# Mutating a minibinder against Moritella aminopeptidase N

The target was aminopeptidase N from Moritella, and the sequence used may represent just one domain of it.

Target sequence: MNWTLATQQATDNILMLEHEAVSFENFMTLAPKLVTLLGARVCDKNWGADRHAWMLEYKDINLLFEFEDYTCSAWLAVTREEDQGILAEIATKLA

Starting minibinder: SRRRRWRRLFLWARSNVAPNLPPDELGRLLRRAAESGMTVEEVEAALPDFPAFARRFLPEDEQ

Predicted structure:
């Protein structure tokens, strides 16, 4: 099972992802597979009771890789508006 | 499953109801609605009137 694009996307600053097996408990194990697939680097890892937030660097751009447990949803987000184009590039790699 | 149905509703709501709400905030609203006793079907029926839905489940200091 692999990380894929979610079937619906809403805004250019967020790229929704899917993984059939992902959970709060296994995010630490499954997230590196996406990082490796992209060739990104993990800069920081944070988590709370029901969330994960990893800071990544991809092509010198900071990305947040986040997970929310209630809906088992994950996404990539840019921190700056001018970086939105990188998500479209990532979407083509995952398509 | 119940989580798959909530994930599908979440994705639909992002695309059709509240595209500019941060995903973590939408997840929190859905969790609060579920914890109040609403079913996924009841939330799906309520979401099209998003301002009313959000007023029920956002703390006043987050609006």
């Amino acid at each position: 099972m692999n990380w894929t694009l979610a079937t619906q996307q809403a805004t250019d600053n967020i790229l929704m992802l899917e993984h059939e097996a992902v959970s709060f408990e296994n995010f630490m194990t499954l997230a590196p597979k996406l990082v490796t697939l992209l060739g990104a680097r993990v800069c920081d890892k944070n988590w709370g009771a029901d969330r994960h937030a990893w800071m990544l660097e991809y092509k010198d751009i900071n990305l947040l890789f986040e997970f929310e447990d209630y809906t088992c949803s994950a996404w990539l987000a840019v921190t700056r508006e001018e970086d939105q184009g990188i998500l479209a590039e990532i979407a083509t790699k995952l398509a | 499953s119940r989580r798959r149905r909530w994930r599908r509703l979440f994705l639909w709501a992002r695309s059709n109801v509240a595209p500019n709400l941060p995903p973590d905030e939408l997840g929190r609203l859905l969790r609060r609605a579920a914890e109040s006793g609403m079913t996924v079907e009841e939330v799906e029926a309520a979401l099209p009137d998003f301002p009313a839905f959000a007023r029920r489940f956002l703390p006043e200091d987050e609006q």

The site combined target strand residues, including Ile14, Met16, Ser73 and Trp75, with a short helical stretch around Tyr70 and a loop around Gln8. The binder faced it with its first two helices. All structures and changes in binding described here were computed, and none was checked by experiment.

## Round 1: Leu11Arg/Ser15Leu/Arg31Tyr

In binder helix 1, Leu11 lay against target Ala6 and Met16, and Ser15 hydrogen-bonded to target Gln8. In helix 2, Arg31 formed a salt bridge with target Asp50 and touched target Tyr70.

Placed in the starting design, these mutations seemed unfavorable to predicted binding and were dropped. No reliable pose emerged, so the loss of a hydrophobic contact and of polar pairings is only a plausible explanation.

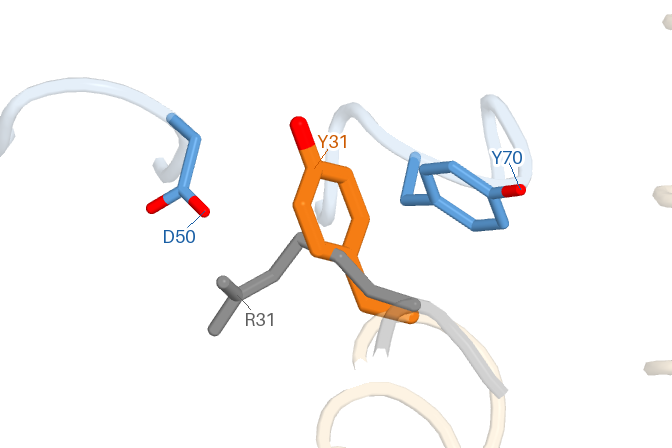
Arg31Tyr laid onto the earlier pose, with the old side chain in gray, the new one in orange, and target Asp50 and Tyr70 in blue. Each close-up shows one of several predicted models, with close polar atoms joined by dashes; the text follows the consensus of the predictions, so the two can differ.

## Round 2: Phe10Asn/Trp12Glu/Arg14Lys/Asp24Gln

In helix 1, Phe10 covered target Met16, Thr71 and Ser73, Trp12 grazed target Gln8, and Arg14 rested on target Ala10 and Met16. Asp24, in helix 2, touched target Trp75.

Versus the running best, the variant was predicted to bind worse, and its placement was uncertain. A small, polar asparagine would probably cover less of the strands than phenylalanine, though that mutation was not isolated.

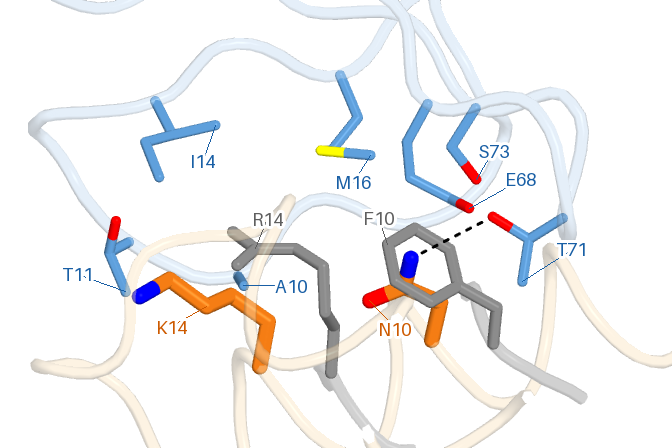
Phe10Asn and Arg14Lys near target Ala10, Met16, Thr71 and Ser73.

## Round 3: Trp6Ile/Arg14Met/Ser15Thr/Ala34Leu

Trp6 in helix 1 and Ala34 in helix 2 both leaned on target Tyr70. Arg14 contacted target Ala10 and Met16, while Ser15 bonded to target Gln8.

The prediction suggested that these mutations made the binder less potent at binding than the running best. With no dependable model of the complex, the cause stayed open. Isoleucine and threonine branch close to the backbone, which may have suited helix 1 poorly.

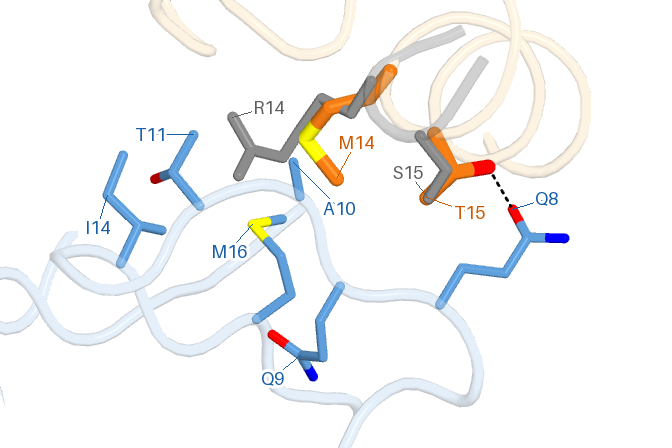
Arg14Met and Ser15Thr beside target Gln8, Ala10 and Met16.

## Round 4: Arg7Lys/Phe10Leu/Ser15Asn/Arg31Ile

Arg7, in helix 1, only brushed target Thr71, Cys72 and Ser73. Phe10 sat over target Met16, Thr71 and Ser73, Ser15 bonded to target Gln8, and Arg31 paired with target Asp50.

The modelled hold on the target became looser, and no pose could be trusted. Even fairly conservative swaps alter reach and shape, and isoleucine could not have preserved the salt bridge.

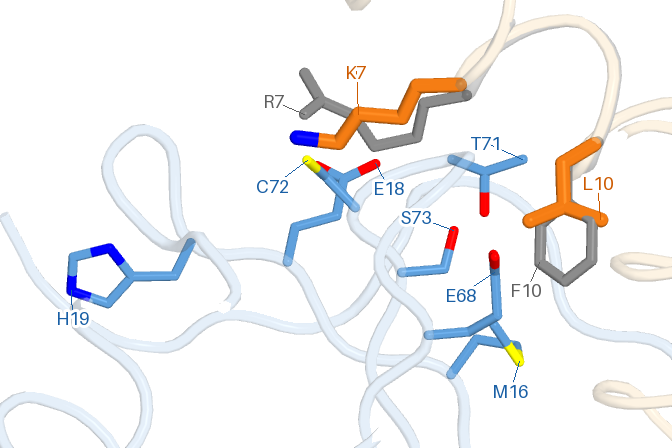
Arg7Lys and Phe10Leu laid onto the earlier pose, near target Met16, Thr71, Cys72 and Ser73.

## Round 5: Arg7Lys/Leu11Ala/Arg31Asp

Arg7 skimmed the target around Cys72, Leu11 touched target Ala6 and Met16, and Arg31 reached target Asp50 and Tyr70.

In the running best, this combination appeared unfavorable to computed binding, so the starting design stayed. The new contacts were unresolved, but alanine offers less hydrophobic surface, and binder Asp31 might have repelled target Asp50.

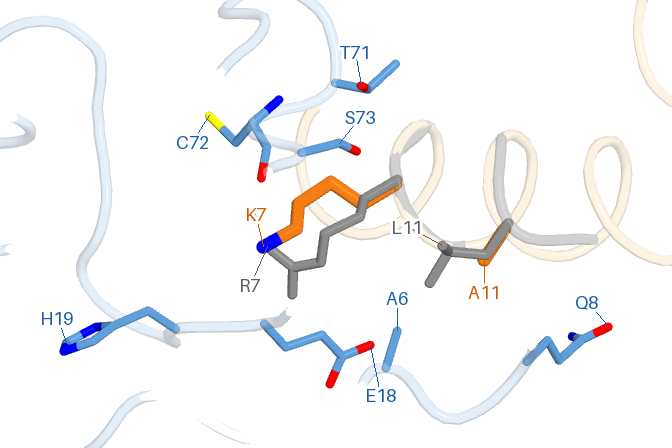
Arg7Lys and Leu11Ala laid onto the earlier pose, near target Ala6, Thr71, Cys72 and Ser73.

## Round 6: Arg3Lys/Asp24Arg/Ala34Gly

Arg3, early in helix 1, rested on target Cys72. Asp24 touched target Trp75, and Ala34 touched target Tyr70.

Versus the running best, this variant was predicted to bind far better, and all three mutations were carried forward. Lys3 stayed on target Cys72, while Gly34 hardly reached target Tyr70. Elsewhere, Arg2 hydrogen-bonded to the backbone of target Tyr70, Phe10 reached target Trp75, and Arg14 bonded to target Thr11.

Binder Arg24 sat near target Arg51, a like-charge pairing that does not explain the gain. Removing an acid near target Glu66 and Glu68 may have helped, but no mutation can be credited alone.

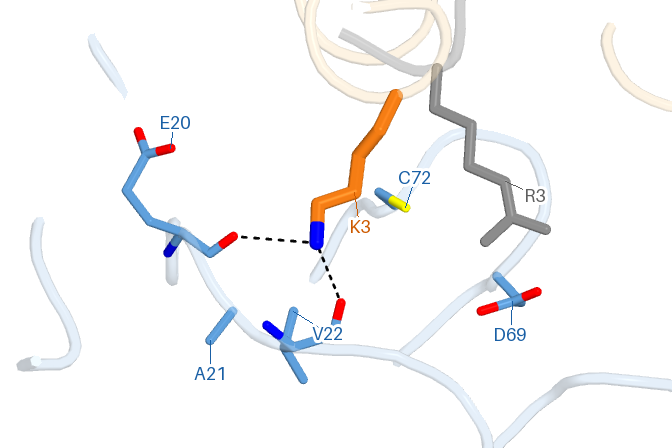
Arg3Lys near target Val22, Asp69 and Cys72.

## Round 7: Trp12Phe/Gly34Asp/Leu58Ala

Trp12 made only glancing contact with target Gln8, as did Gly34 with target Tyr70. Leu58, in helix 4, had no consistent partner on the target.

These mutations were expected to render the binder far less potent at binding, and they were discarded. No clear pose was found. An acid beside target Tyr70 or a fold weakened by losing leucine could have been responsible.

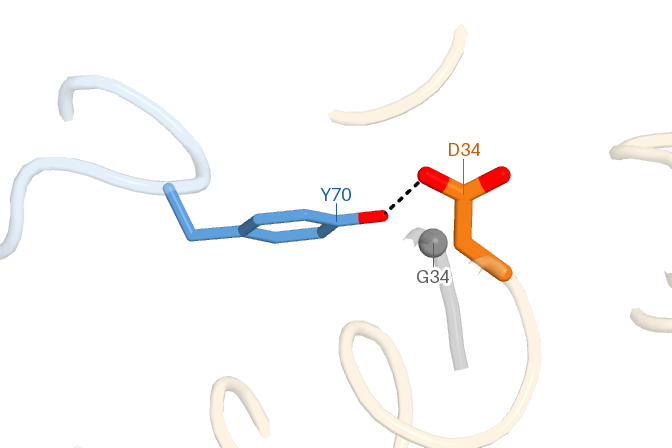
Gly34Asp beside target Tyr70.

## Round 8: Leu11Tyr

This single mutation replaced the leucine lying against target Ala6 and Met16.

The predicted hold was looser, so leucine stayed. Tyr11 kept those partners, added target Glu18 and Ser73, and hydrogen-bonded to the backbone of target Leu17 and Ala74. However, binder Ser15 lost its bond to target Gln8. The larger ring may have shifted the helix at a cost that its extra contacts did not repay.

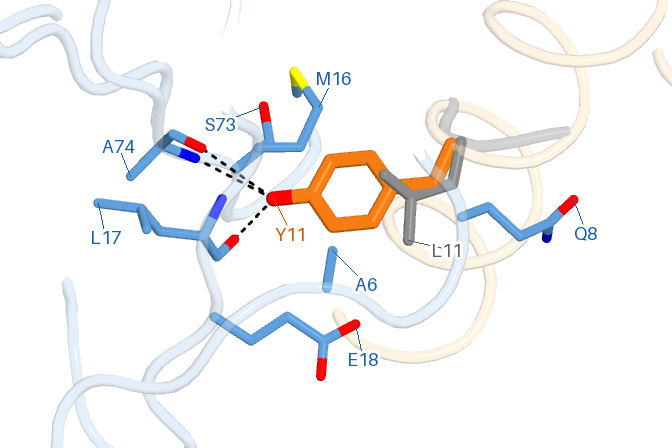
Leu11Tyr among target Ala6, Met16, Leu17, Glu18 and Ala74.

## Round 9: Trp6Ala/Arg14Met/Arg24Ser

Trp6 leaned on target Tyr70, and Arg24 sat near target Arg51. Arg14 stretched across target Ala10, Ile14 and Met16 and bonded to target Thr11.

Placed in the running best, the set seemed unfavorable to predicted binding. Ala6 still touched target Tyr70, but Met14 lost target Ile14 and Thr11, and Ser24 made only faint contacts. Binder Arg7 gained a salt bridge to target Glu18, while binder Lys3, Phe10 and Leu11 each lost some packing. The smaller side chains probably left a poorer overall fit.

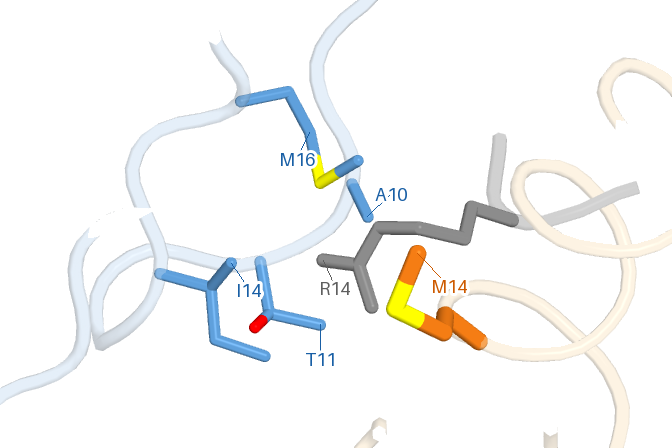
Arg14Met near target Ala10, Thr11, Ile14 and Met16.

## Round 10: Gly27Ile

Gly27, in helix 2, had no side chain and scarcely reached target Glu68.

Versus the running best, Gly27Ile was predicted to bind better and was kept. The isoleucine nestled among target Glu68, Tyr70, Thr71 and Trp75. It likely filled an empty space with hydrophobic bulk, outweighing losses elsewhere, such as the contact between binder Phe10 and target Trp75. Replacing glycine may also have steadied the helix.

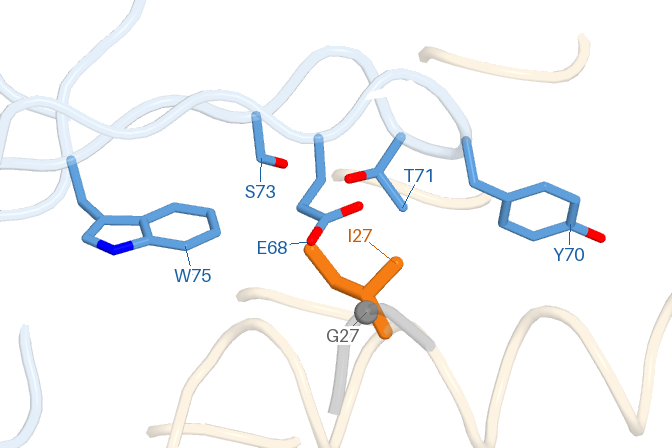
Gly27Ile among target Glu68, Tyr70, Thr71 and Trp75.

## Round 11: Lys3Met/Pro23Asn/Ile27Ser

Lys3 now formed a salt bridge with target Asp69 and touched target Cys72. In helix 2, Pro23 lay on target Ile14 and Trp75, and Ile27 sat between target Tyr70 and Trp75.

The computation suggested a binder far less potent at binding than the running best, with no settled pose. Giving up a charge pair along with nonpolar packing was a likely cause.

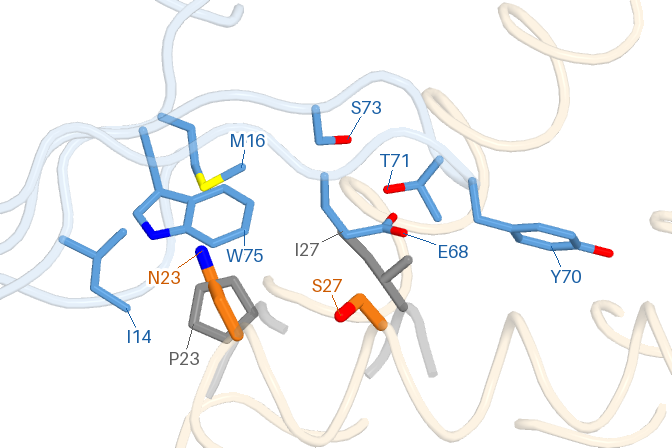
Ile27Ser and Pro23Asn near target Ile14, Glu68, Tyr70 and Trp75.

## Round 12: Lys3Arg/Trp12Tyr/Arg24Tyr/Ile27Ser

Lys3 paired with target Asp69, and Trp12 grazed target Gln8. Arg24 touched target Arg51 and Trp75 and formed a salt bridge with target Glu68, which binder Ile27 also contacted.

The modelled hold became much looser. Arg3 bonded to the backbone of target Val22 instead of pairing with Asp69, and binder Tyr12 remained peripheral. Tyr24 rested on target Arg51 and Glu68, while Ser27 kept only target Glu68. The lost salt bridges and reduced packing against the target's aromatic rings probably both mattered.

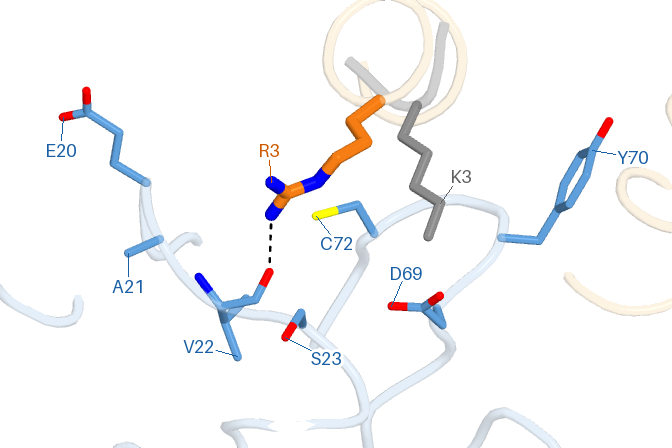
Lys3Arg near target Val22, Asp69 and Cys72.

## Round 13: Trp6Met/Leu11Tyr/Ser15Arg/Glu25Arg

Trp6 touched target Tyr70, Leu11 touched target Ala6 and Met16, and Ser15 bonded to target Gln8. Glu25, in helix 2, made no lasting target contact.

In the running best, these mutations appeared favorable to predicted binding, and all four were kept. Met6 spanned target Tyr70 and Thr71. Tyr11 lay against target Ala6, Gln8 and Met16 and hydrogen-bonded to target Glu18. Arg15 rested on target Gln9 and Ala10, binder Arg25 still had no steady partner, and binder Arg7 gained a bond to the backbone of target Cys72.

Leu11Tyr alone had weakened predicted binding in round 8. It may have fitted better once binder position 15 no longer relied on target Gln8, or the other mutations may simply have offset its cost.

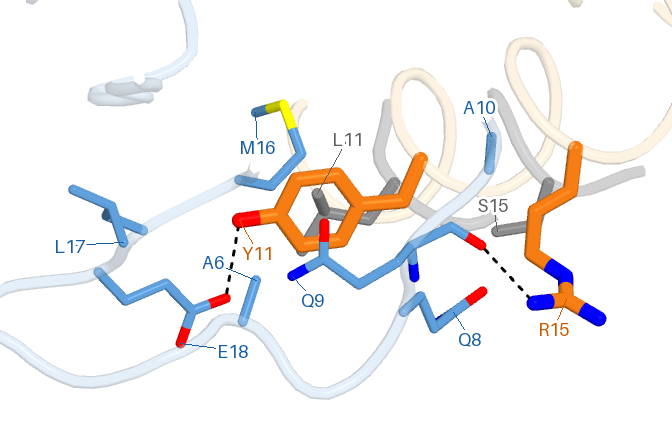
Leu11Tyr and Ser15Arg near target Gln8, Gln9, Ala10, Met16 and Glu18.

## Round 14: Lys3Arg/Met6Phe/Arg14Val

Lys3 paired with target Asp69, and Met6 covered target Tyr70 and Thr71. Arg14 engaged target Ala10, Thr11, Ile14 and Met16.

Versus the running best, the variant was computed to bind far worse. Arg3 touched target Thr71 and Cys72 without the salt bridge, Phe6 kept only target Tyr70, and Val14 reached only target Ala10. Binder Phe10 also slipped off target Met16. Valine was probably too short to replace arginine, although the other mutations may have contributed.

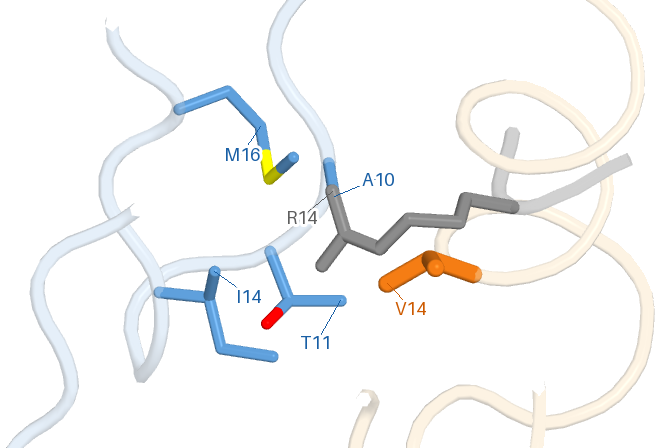
Arg14Val near target Ala10, Thr11, Ile14 and Met16.

## Round 15: Lys3Arg/Tyr11Glu/Arg24Asp/Ile27Gly

Lys3 paired with target Asp69, Tyr11 bonded to target Glu18, and Arg24 now formed its salt bridge with target Glu66. Ile27 sat against target Glu68, Tyr70 and Trp75.

These mutations were predicted to leave the binder far less potent at binding, and no credible pose emerged. The new acids plausibly repelled the target's glutamates, while glycine would have emptied the space that isoleucine filled.

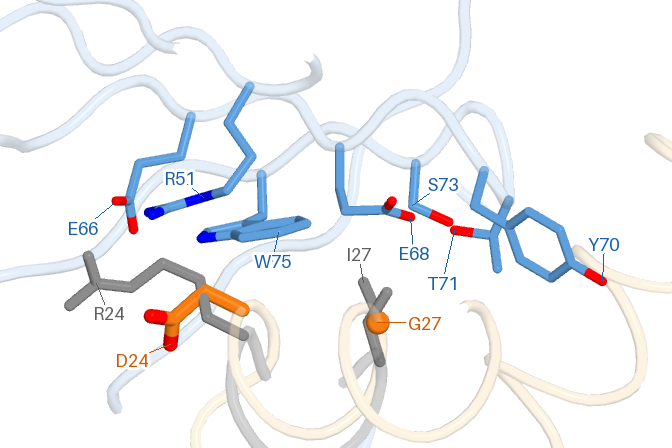
Arg24Asp and Ile27Gly near target Arg51, Glu66, Glu68, Tyr70 and Trp75.

## Round 16: Met6Tyr/Arg14Asn/Arg24Trp/Ile27Ser

Met6 and Ile27 both touched target Tyr70. Arg14 lay across target Met16 and bonded to target Thr11, and binder Arg24 paired with target Glu66.

The expected hold was far looser, with the binder's position left uncertain. Shorter polar side chains at positions 14 and 27 likely sacrificed packing, and tryptophan could not supply arginine's charge.

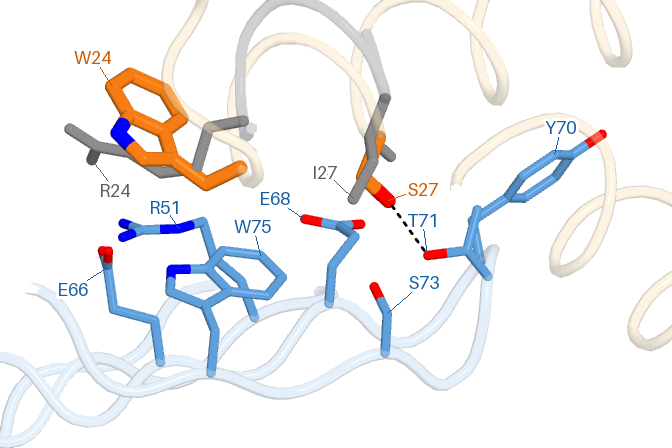
Arg24Trp and Ile27Ser near target Glu66, Glu68, Tyr70 and Trp75.

## Round 17: Lys3Arg/Asn20Asp/Leu30Phe

Lys3 paired with target Asp69, and binder loop residue Asn20 had no regular target contact. Leu30, in helix 2, hydrogen-bonded through its backbone to target Tyr70.

Placed in the running best, the set seemed strongly unfavorable to predicted binding and was dropped. No reliable contacts were available to explain why. Phenylalanine might have crowded target Tyr70, or arginine might again have missed target Asp69.

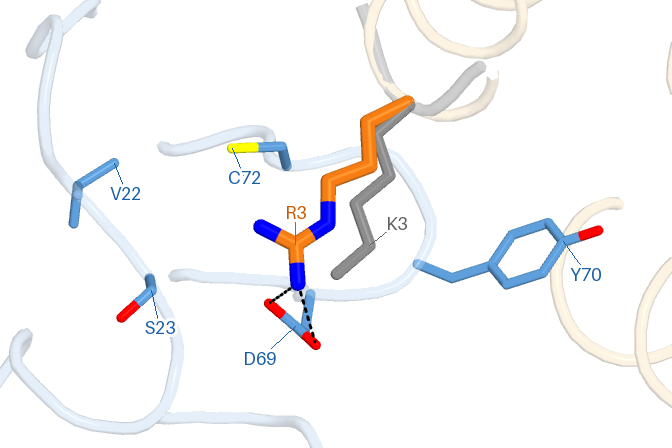
Lys3Arg near target Val22, Asp69, Tyr70 and Cys72.

## The overall best and what the target wants

The overall best came from round 13 and carried Arg3Lys/Trp6Met/Leu11Tyr/Ser15Arg/Asp24Arg/Glu25Arg/Gly27Ile/Ala34Gly. It was predicted to bind far better than the start, with a confidently modelled interface.

Final sequence: SRKRRMRRLFYWARRNVAPNLPPRRLIRLLRRAGESGMTVEEVEAALPDFPAFARRFLPEDEQ

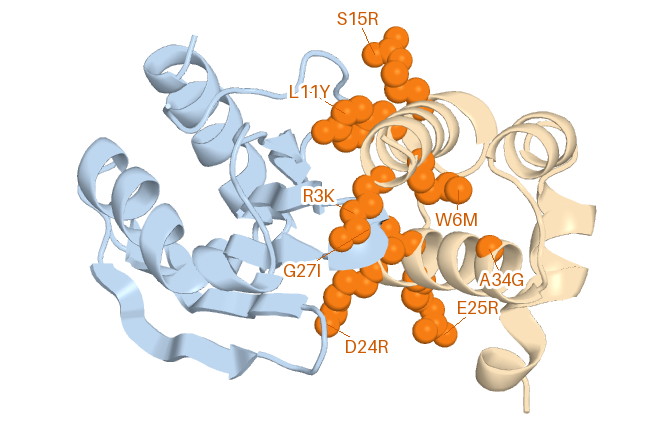
The final complex, with the target in pale blue, the binder in pale orange, and side chains that differ from the start as orange spheres.

The predictions favored a hydrophobic center, with binder Phe10 over target Met16 and Ser73, binder Pro23 on target Ile14 and Trp75, and binder Met6 and Ile27 against target Tyr70. Isoleucine at position 27 had the clearest support, since it was the only gain isolated by a single mutation.

Around that center, they favored long side chains with positive or hydrogen-bonding tips. Binder Lys3, Arg7 and Arg24 paired with target Asp69, Glu18 and Glu66, respectively, and binder Arg14 combined packing with a bond to target Thr11. Tyrosine at position 11 was favored only alongside other mutations, including Ser15Arg.

The predictions disfavored variants with acids at binder positions 11, 24, 31 or 34, shorter side chains at 10 or 14, serine or glycine at 27, or a return to arginine at 3. Most of these came in combination, so they are best treated as cautions.